Tuning a minibinder against glutamyl-tRNA(Gln) amidotransferase subunit E

The starting design is a 64-residue minibinder that lays two helices across a mostly helical surface. Its target is glutamyl-tRNA(Gln) amidotransferase subunit E from Carnobacteriaceae, possibly just one domain of it. All structures and binding effects described here are predicted, and none has been measured.

Target sequence: MTIQEQVSKDFIQARKDKDKLKTDVLRIIKSYFDAFKIDNGREMDDKEQVNYLLKEQKQTEEAITFAKEANRADLVEENQAKREIIGAYLPQMMTEAEVTEFLTKKGVPDMVMKDAMKLAMSELNGKAEKRMVSQVVKKLLAK

Starting design: QSFPEMSPSEQRRLLGDLVAIYNALAYEAAGVADAGDDDDSLAIAFSLLRERDQVFRILRSLRQ

This is the structural model for those sequences.
């Protein structure tokens, strides 16, 4: 089941449960995916969906920080709940070992830095932390 | 008291509250669009989220 399909399913359930925040959050996410299709004539792919959700999650984490600084316990609680809702759709990020194995299988150790980095960032976009991917590429080529 | 005369912490508090307001307004506009199949209300919801994104950019600059 794709992220988009799971969000749509969970939106229906959240409405039935009368969970206002979850309904509101999932409606925005679902509507964003739907609007992309209308605007671009194609579905968002999985990497694009993950990148959108990562952006929203990062902003939610920043909102928690600002709410704490402002002593707004209500906003802290709401944004913590939002973070959990969004987090349920984010894939488990690949470990360093998994990234190393994947890039080795793709032939990265035999590439020049420019080509290795381009392939790694393209293939692992949304699947692994970018800083860690960069470090693995550099490690594989340092030999 | 006008925004430029506020302390940096007061400015961040105000902008943080503004983020929350933009989110709440976008939720309401998206709810209206969903209930009425109203493309104009959905466009308003996304416009409000774009404004929210700009407030985040300002907040990040004030934290530095």
């Amino acid at each position: 089941m794709t992220i988009q399909e799971q969000v749509s399913k969970d939106f229906i359930q959240a409405r039935k449960d009368k969970d206002k925040l979850k309904t509101d959050v999932l409606r925005i996410i679902k509507s964003y995916f739907d609007a992309f299709k209308i605007d671009n004539g194609r579905e968002m792919d999985d990497k694009e969906q993950v990148n959108y959700l990562l952006k929203e999650q990062k902003q939610t984490e920043e909102a928690i920080t600002f709410a704490k600084e402002a002593n707004r316990a209500d906003l802290v609680e709401e944004n913590q709940a939002k973070r959990e809702i969004i987090g349920a759709y984010l894939p488990q990020m690949m470990t360093e070992a998994e990234v190393t194995e994947f890039l080795t299988k793709k032939g990265v150790p035999d590439m020049v830095m420019k080509d290795a980095m381009k392939l790694a960032m393209s293939e692992l976009n949304g699947k692994a932390e970018k800083r860690m991917v960069s470090q693995v590429v550099k490690k594989l080529l340092a030999k | 008291q006008s925004f430029p005369e506020m302390s940096p912490s007061e400015q961040r508090r105000l902008l943080g509250d503004l983020v929350a307001i933009y989110n709440a307004l976008a939720y309401e506009a998206a709810g209206v669009a969903d209930a009425g199949d109203d493309d104009d209300s959905l466009a308003i919801a996304f416009s409000l989220l774009r404004e929210r994104d700009q407030v985040f950019r300002i907040l990040r600059s004030l934290r530095q």

The binder's first helix runs from target E69, A70 and R72 at one end of the site to target R15 and R27 at the other. Its second helix sets F46 and L49 against the patch around target I28 and Y32, and gathers F56, L59 and R63 around target F66. Each step edits the best design so far and is compared with it. Residues belong to the binder unless marked as the target's.

The first step, L59Y, is predicted to weaken binding greatly. Leucine and tyrosine both rest on target F66, so the contacts don't explain the loss, though the larger ring may fit poorly.

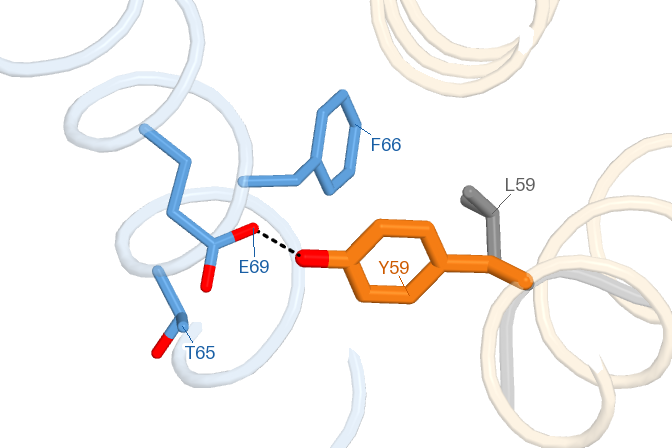
L59Y beside target T65, F66 and E69, with the old side chain in gray, the new one in orange and target residues in blue. Here and below, any dashes link polar atoms that lie close in one sampled model; some don't hold up in repeat predictions, and the text doesn't count them.

D53W is predicted to be harmful. The aspartate, on the second helix, forms a salt bridge with target K55 and a hydrogen bond to target Q59. Tryptophan trades these for packing against target Y32 and K55, and the binder shifts, breaking the first helix's salt bridges to target E69 and R72.

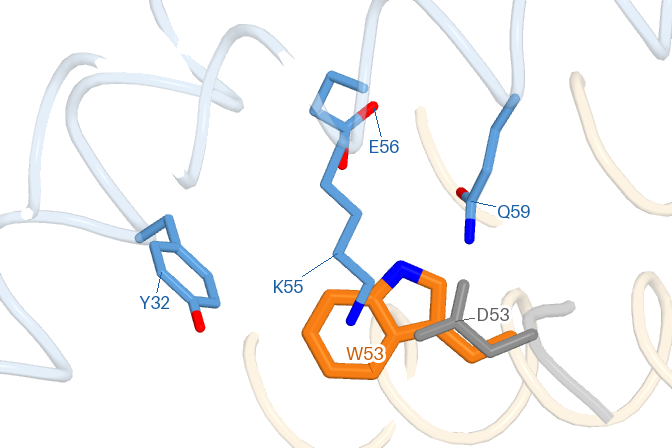
D53W among target Y32, K55, E56 and Q59.

With R13E, predicted binding becomes much weaker. Both side chains touch target A70 from the first helix, so the cause may be electrical: an acid could be unwelcome in the neighborhood of target E69.

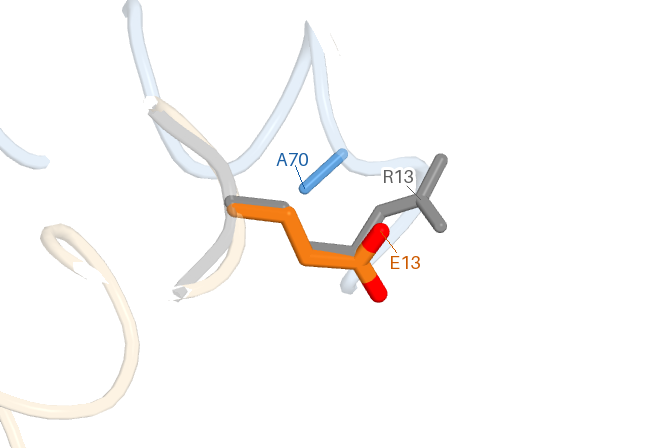
R13E next to target A70.

D53S is predicted to be harmless but brings no gain, so the starting design stays. Serine gives up the links to target K55 and Q59, and the binder shifts much as it does with tryptophan. Removing a negative charge beside target E56 may offset those losses, while tryptophan's bulk may carry an extra cost.

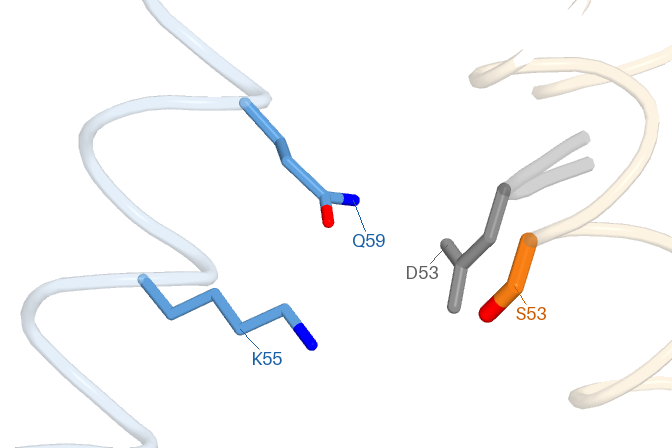
D53S with target K55 and Q59.

Y27M+R63S is predicted to be very harmful. Beforehand, Y27 lies against target D24, V25 and I28 and hydrogen-bonds to target K82, while R63 leans on target F66. The edited binder cannot be placed reliably, and neither edit can be blamed alone.

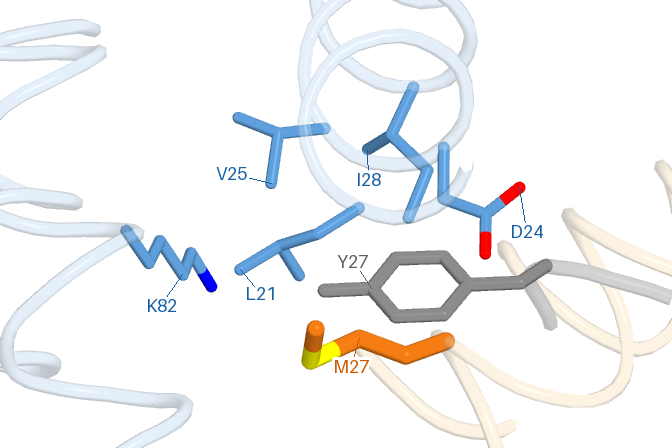
Y27M with target L21, D24, V25, I28 and K82.

For A30I+F56W, the prediction is a severe weakening. A30 sits against target R27, and F56 against target Q59, E62 and F66. Both replacements are larger and could crowd the interface, but the resulting pose is too uncertain to tell.

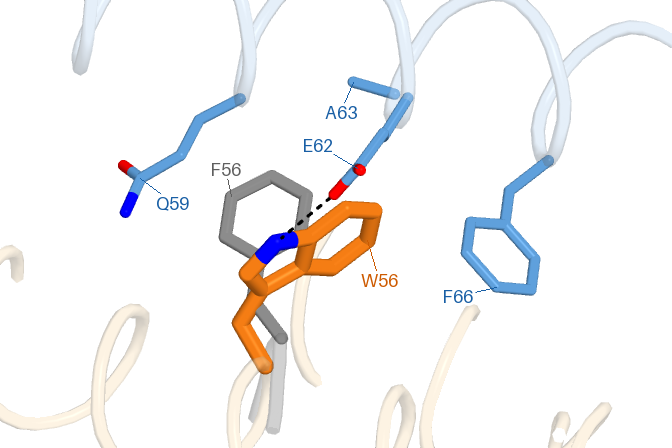
F56W with target Q59, E62, A63 and F66.

R13V is predicted to strengthen binding, giving a new best design so far. Valine has no lasting contact with the target. The binder shifts so that R12 takes over at target A70 and V19 meets target F66 and L75, while the R12 and D17 salt bridges break and Y27 leaves target I28. The D53 edits cause a similar shift without benefit, so that movement alone doesn't explain the gain.

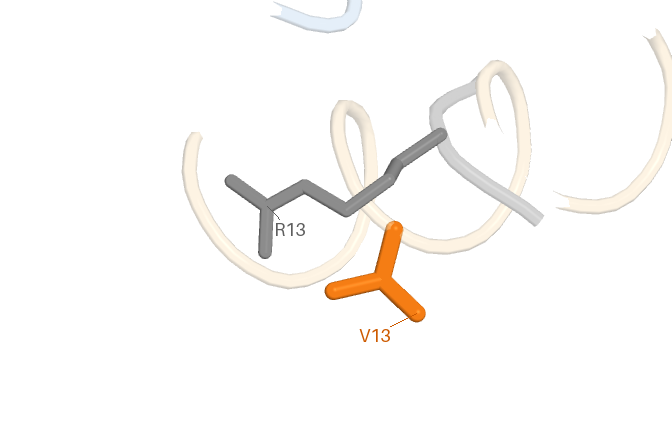
R13V, with the old binder laid onto the new pose and no target residue near enough to draw.

F56M leaves predicted binding about level and is not kept. Methionine holds the ring's contacts with target Q59, E62 and F66 and adds target A63. The binder also moves, restoring the salt bridge from D17 to target R72 but pulling V19 off target F66 and L75. These changes may cancel out.

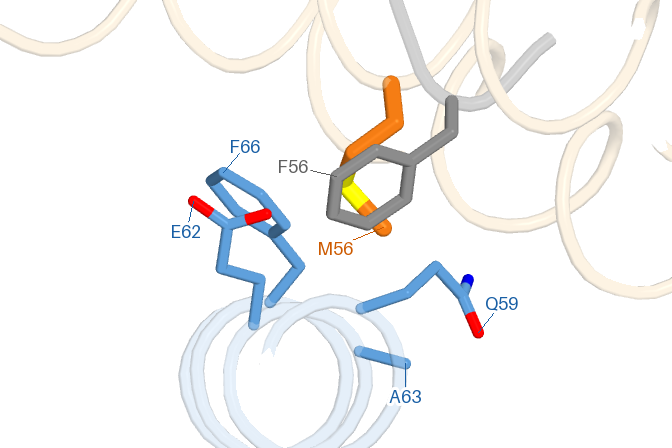
F56M against target Q59, E62, A63 and F66.

L49W+R63T is predicted to weaken binding sharply. L49 rests on target I28, and R63 now both touches target F66 and pairs with target E69. No dependable pose emerges after the edits, so added bulk at 49, lost reach and charge at 63, or both could be responsible.

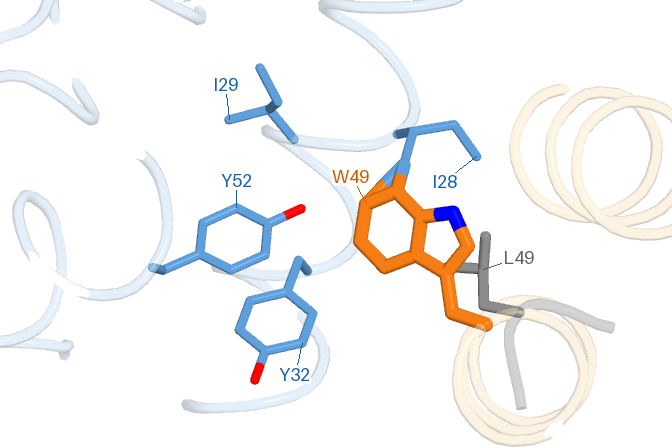
L49W with target I28, I29, Y32 and Y52.

The next step, F56L, is predicted to be harmful. Leucine reaches target Q59 and F66 but misses target E62, and V19 loses its packing as the binder shifts, despite new contacts for D17 and Y27. Phenylalanine and methionine both span more of this surface, which suggests that reach matters here.

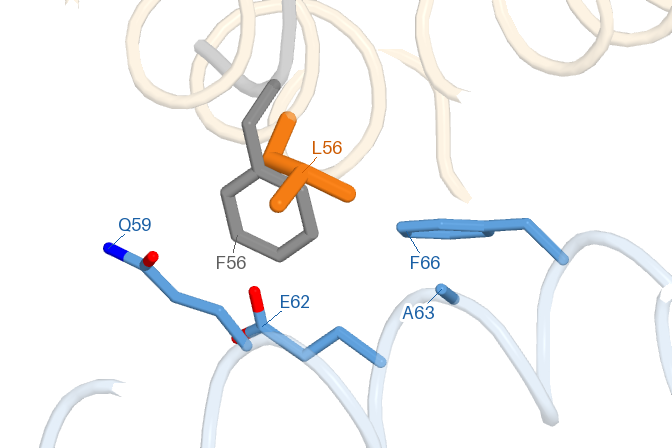
F56L beside target Q59, E62, A63 and F66.

Y27E is predicted to be helpful and joins R13V in the best design so far. In the current pose, tyrosine touches target L21, D24 and E78, with a hydrogen bond to the last. Glutamate instead forms a salt bridge with target K20. Elsewhere, L49 gains target Y32 and R52 loses its hydrogen bond to target Q59. The new charge pair plausibly outweighs the repulsion from nearby target D24.

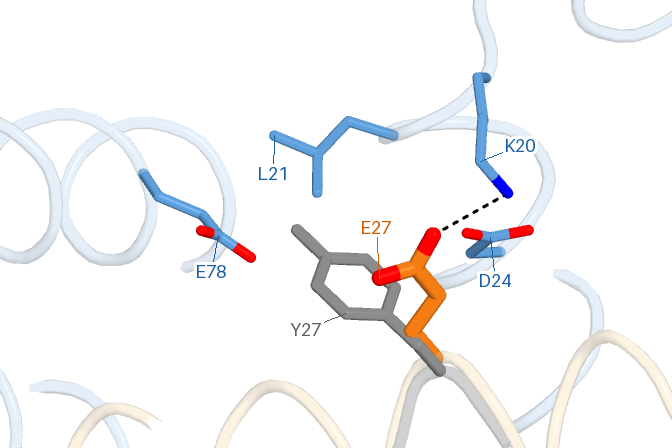
Y27E among target K20, L21, D24 and E78.

Binding is predicted to weaken with Y22W. This first-helix tyrosine lies against target Q59 and A63 and hydrogen-bonds to the glutamine. Tryptophan keeps the packing without the bond, while N23 loses target E78 and N79 and L42 loses target S31. Tyrosine's hydroxyl and smaller ring both seem to suit the site.

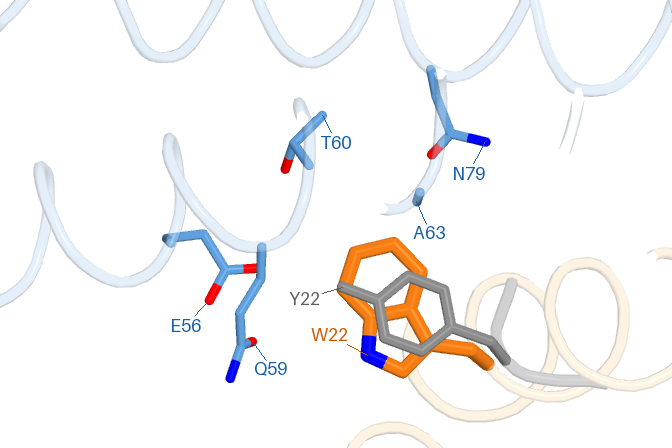
Y22W with target E56, Q59, T60, A63 and N79.

A20L makes little difference to predicted binding, and alanine stays. Either side chain touches only target L75, so the extra carbons find no new partner.

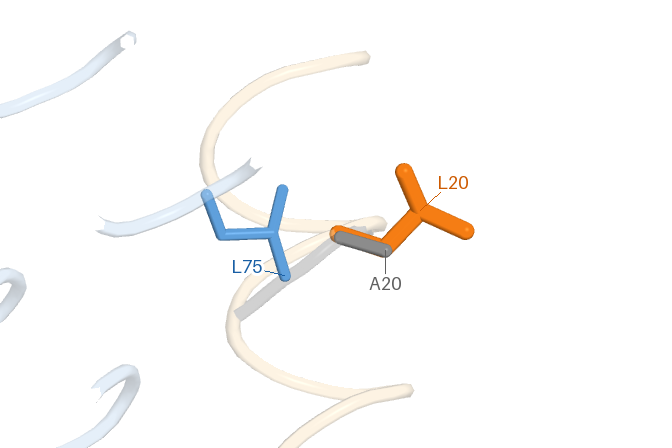
A20L next to target L75.

A20K+A30K is predicted to do considerable harm. Both lysines keep the alanines' packing, and K30 even pairs with target D24. However, binder K20 comes close to target R72, binder K30 comes close to target K20, and D34 loses its salt bridge to target R15. Repulsion between positive charges is a reasonable explanation, though the two edits are not separated.

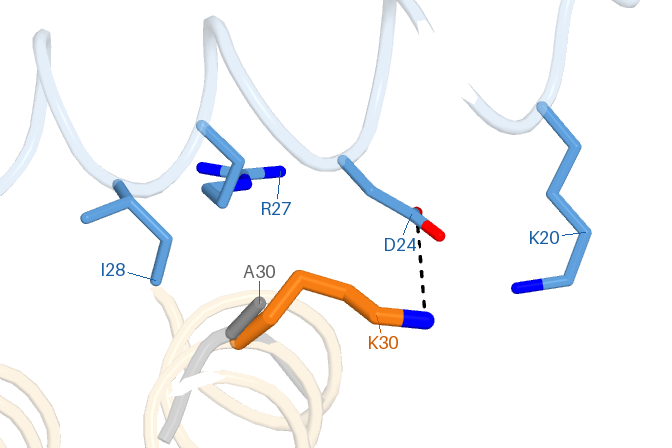
A30K among target K20, D24, R27 and I28.

L59P is predicted to weaken binding. Proline still touches target F66, but contacts rearrange elsewhere, with Y22 losing its hydrogen bond to target Q59 and F56 slipping off the same residue. Proline cannot donate a backbone hydrogen bond, so it may distort the second helix.

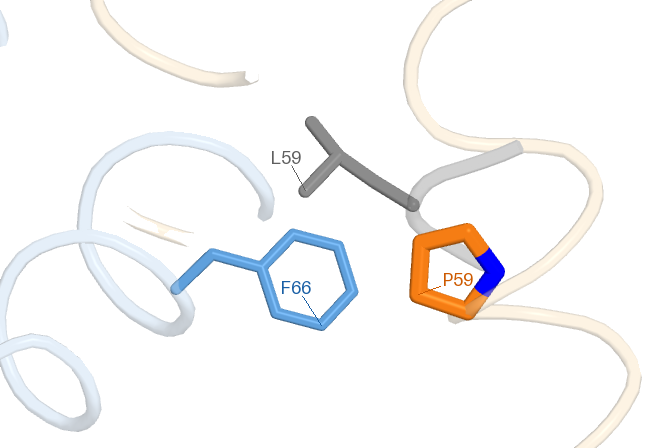
L59P beside target F66.

Together, F46M+F56M are predicted to strengthen binding, and both are kept. M46 covers target S31, Y32 and A35 just as the ring did. F56 by now touches only target Q59 and E62, and M56 extends that to target A63 and F66. Flexible side chains may settle better on these helices. Still, F56M was neutral in an earlier background and F46M is never tried alone, so the credit belongs to the pair.

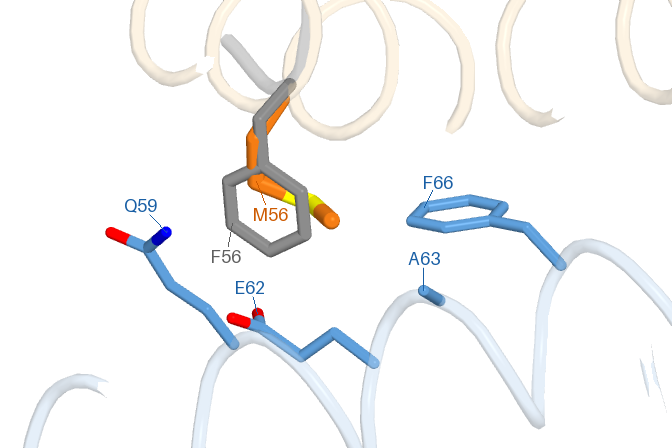
F56M with target Q59, E62, A63 and F66.

R63K is predicted to be harmless, with no advantage, so arginine stays. Lysine offers the same packing against target F66 and the same salt bridge with target E69, as might be expected of another long, positive side chain.

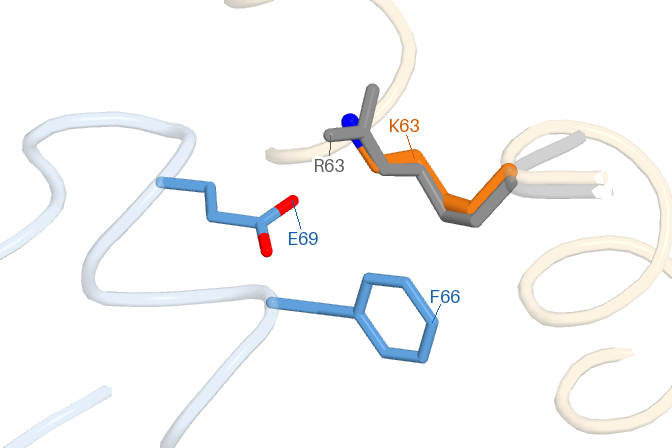
R63K beside target F66 and E69.

The best design overall carries R13V+Y27E+F46M+F56M. It has a confidently modelled interface and is predicted to bind much more strongly than the start.

Final design: QSFPEMSPSEQRVLLGDLVAIYNALAEEAAGVADAGDDDDSLAIAMSLLRERDQVMRILRSLRQ

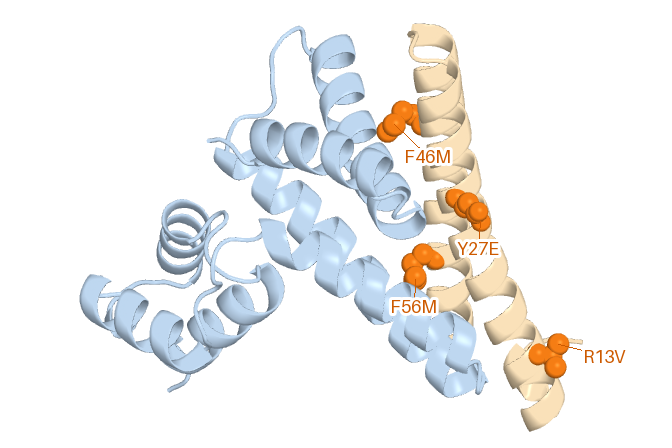
The final complex, with the target in pale blue, the binder in pale orange and side chains that differ from the start as orange spheres.

For this target, the predictions favor a hydrophobic face of moderate bulk. M46 and L49 cover the patch around target Y32, while V19, M56 and L59 surround target F66. Position 56 seems to need the reach of methionine or phenylalanine, whereas position 20 accepts alanine or leucine against target L75. Around that face they favor matched polar partners: tyrosine at 22 for target Q59, glutamate at 27 for target K20, and arginine or lysine at 63 for target E69. Position 13 does best with valine among the residues tried, and the salt bridge at 53 appears dispensable.

The predictions argue against tryptophan at 22 or 53, leucine at 56, tyrosine or proline at 59, and glutamate at 13. With less certainty, because those edits come in pairs, they also discourage extra bulk at 30, 49 and 56, short side chains at 63, and lysines placed near the target's own positive charges.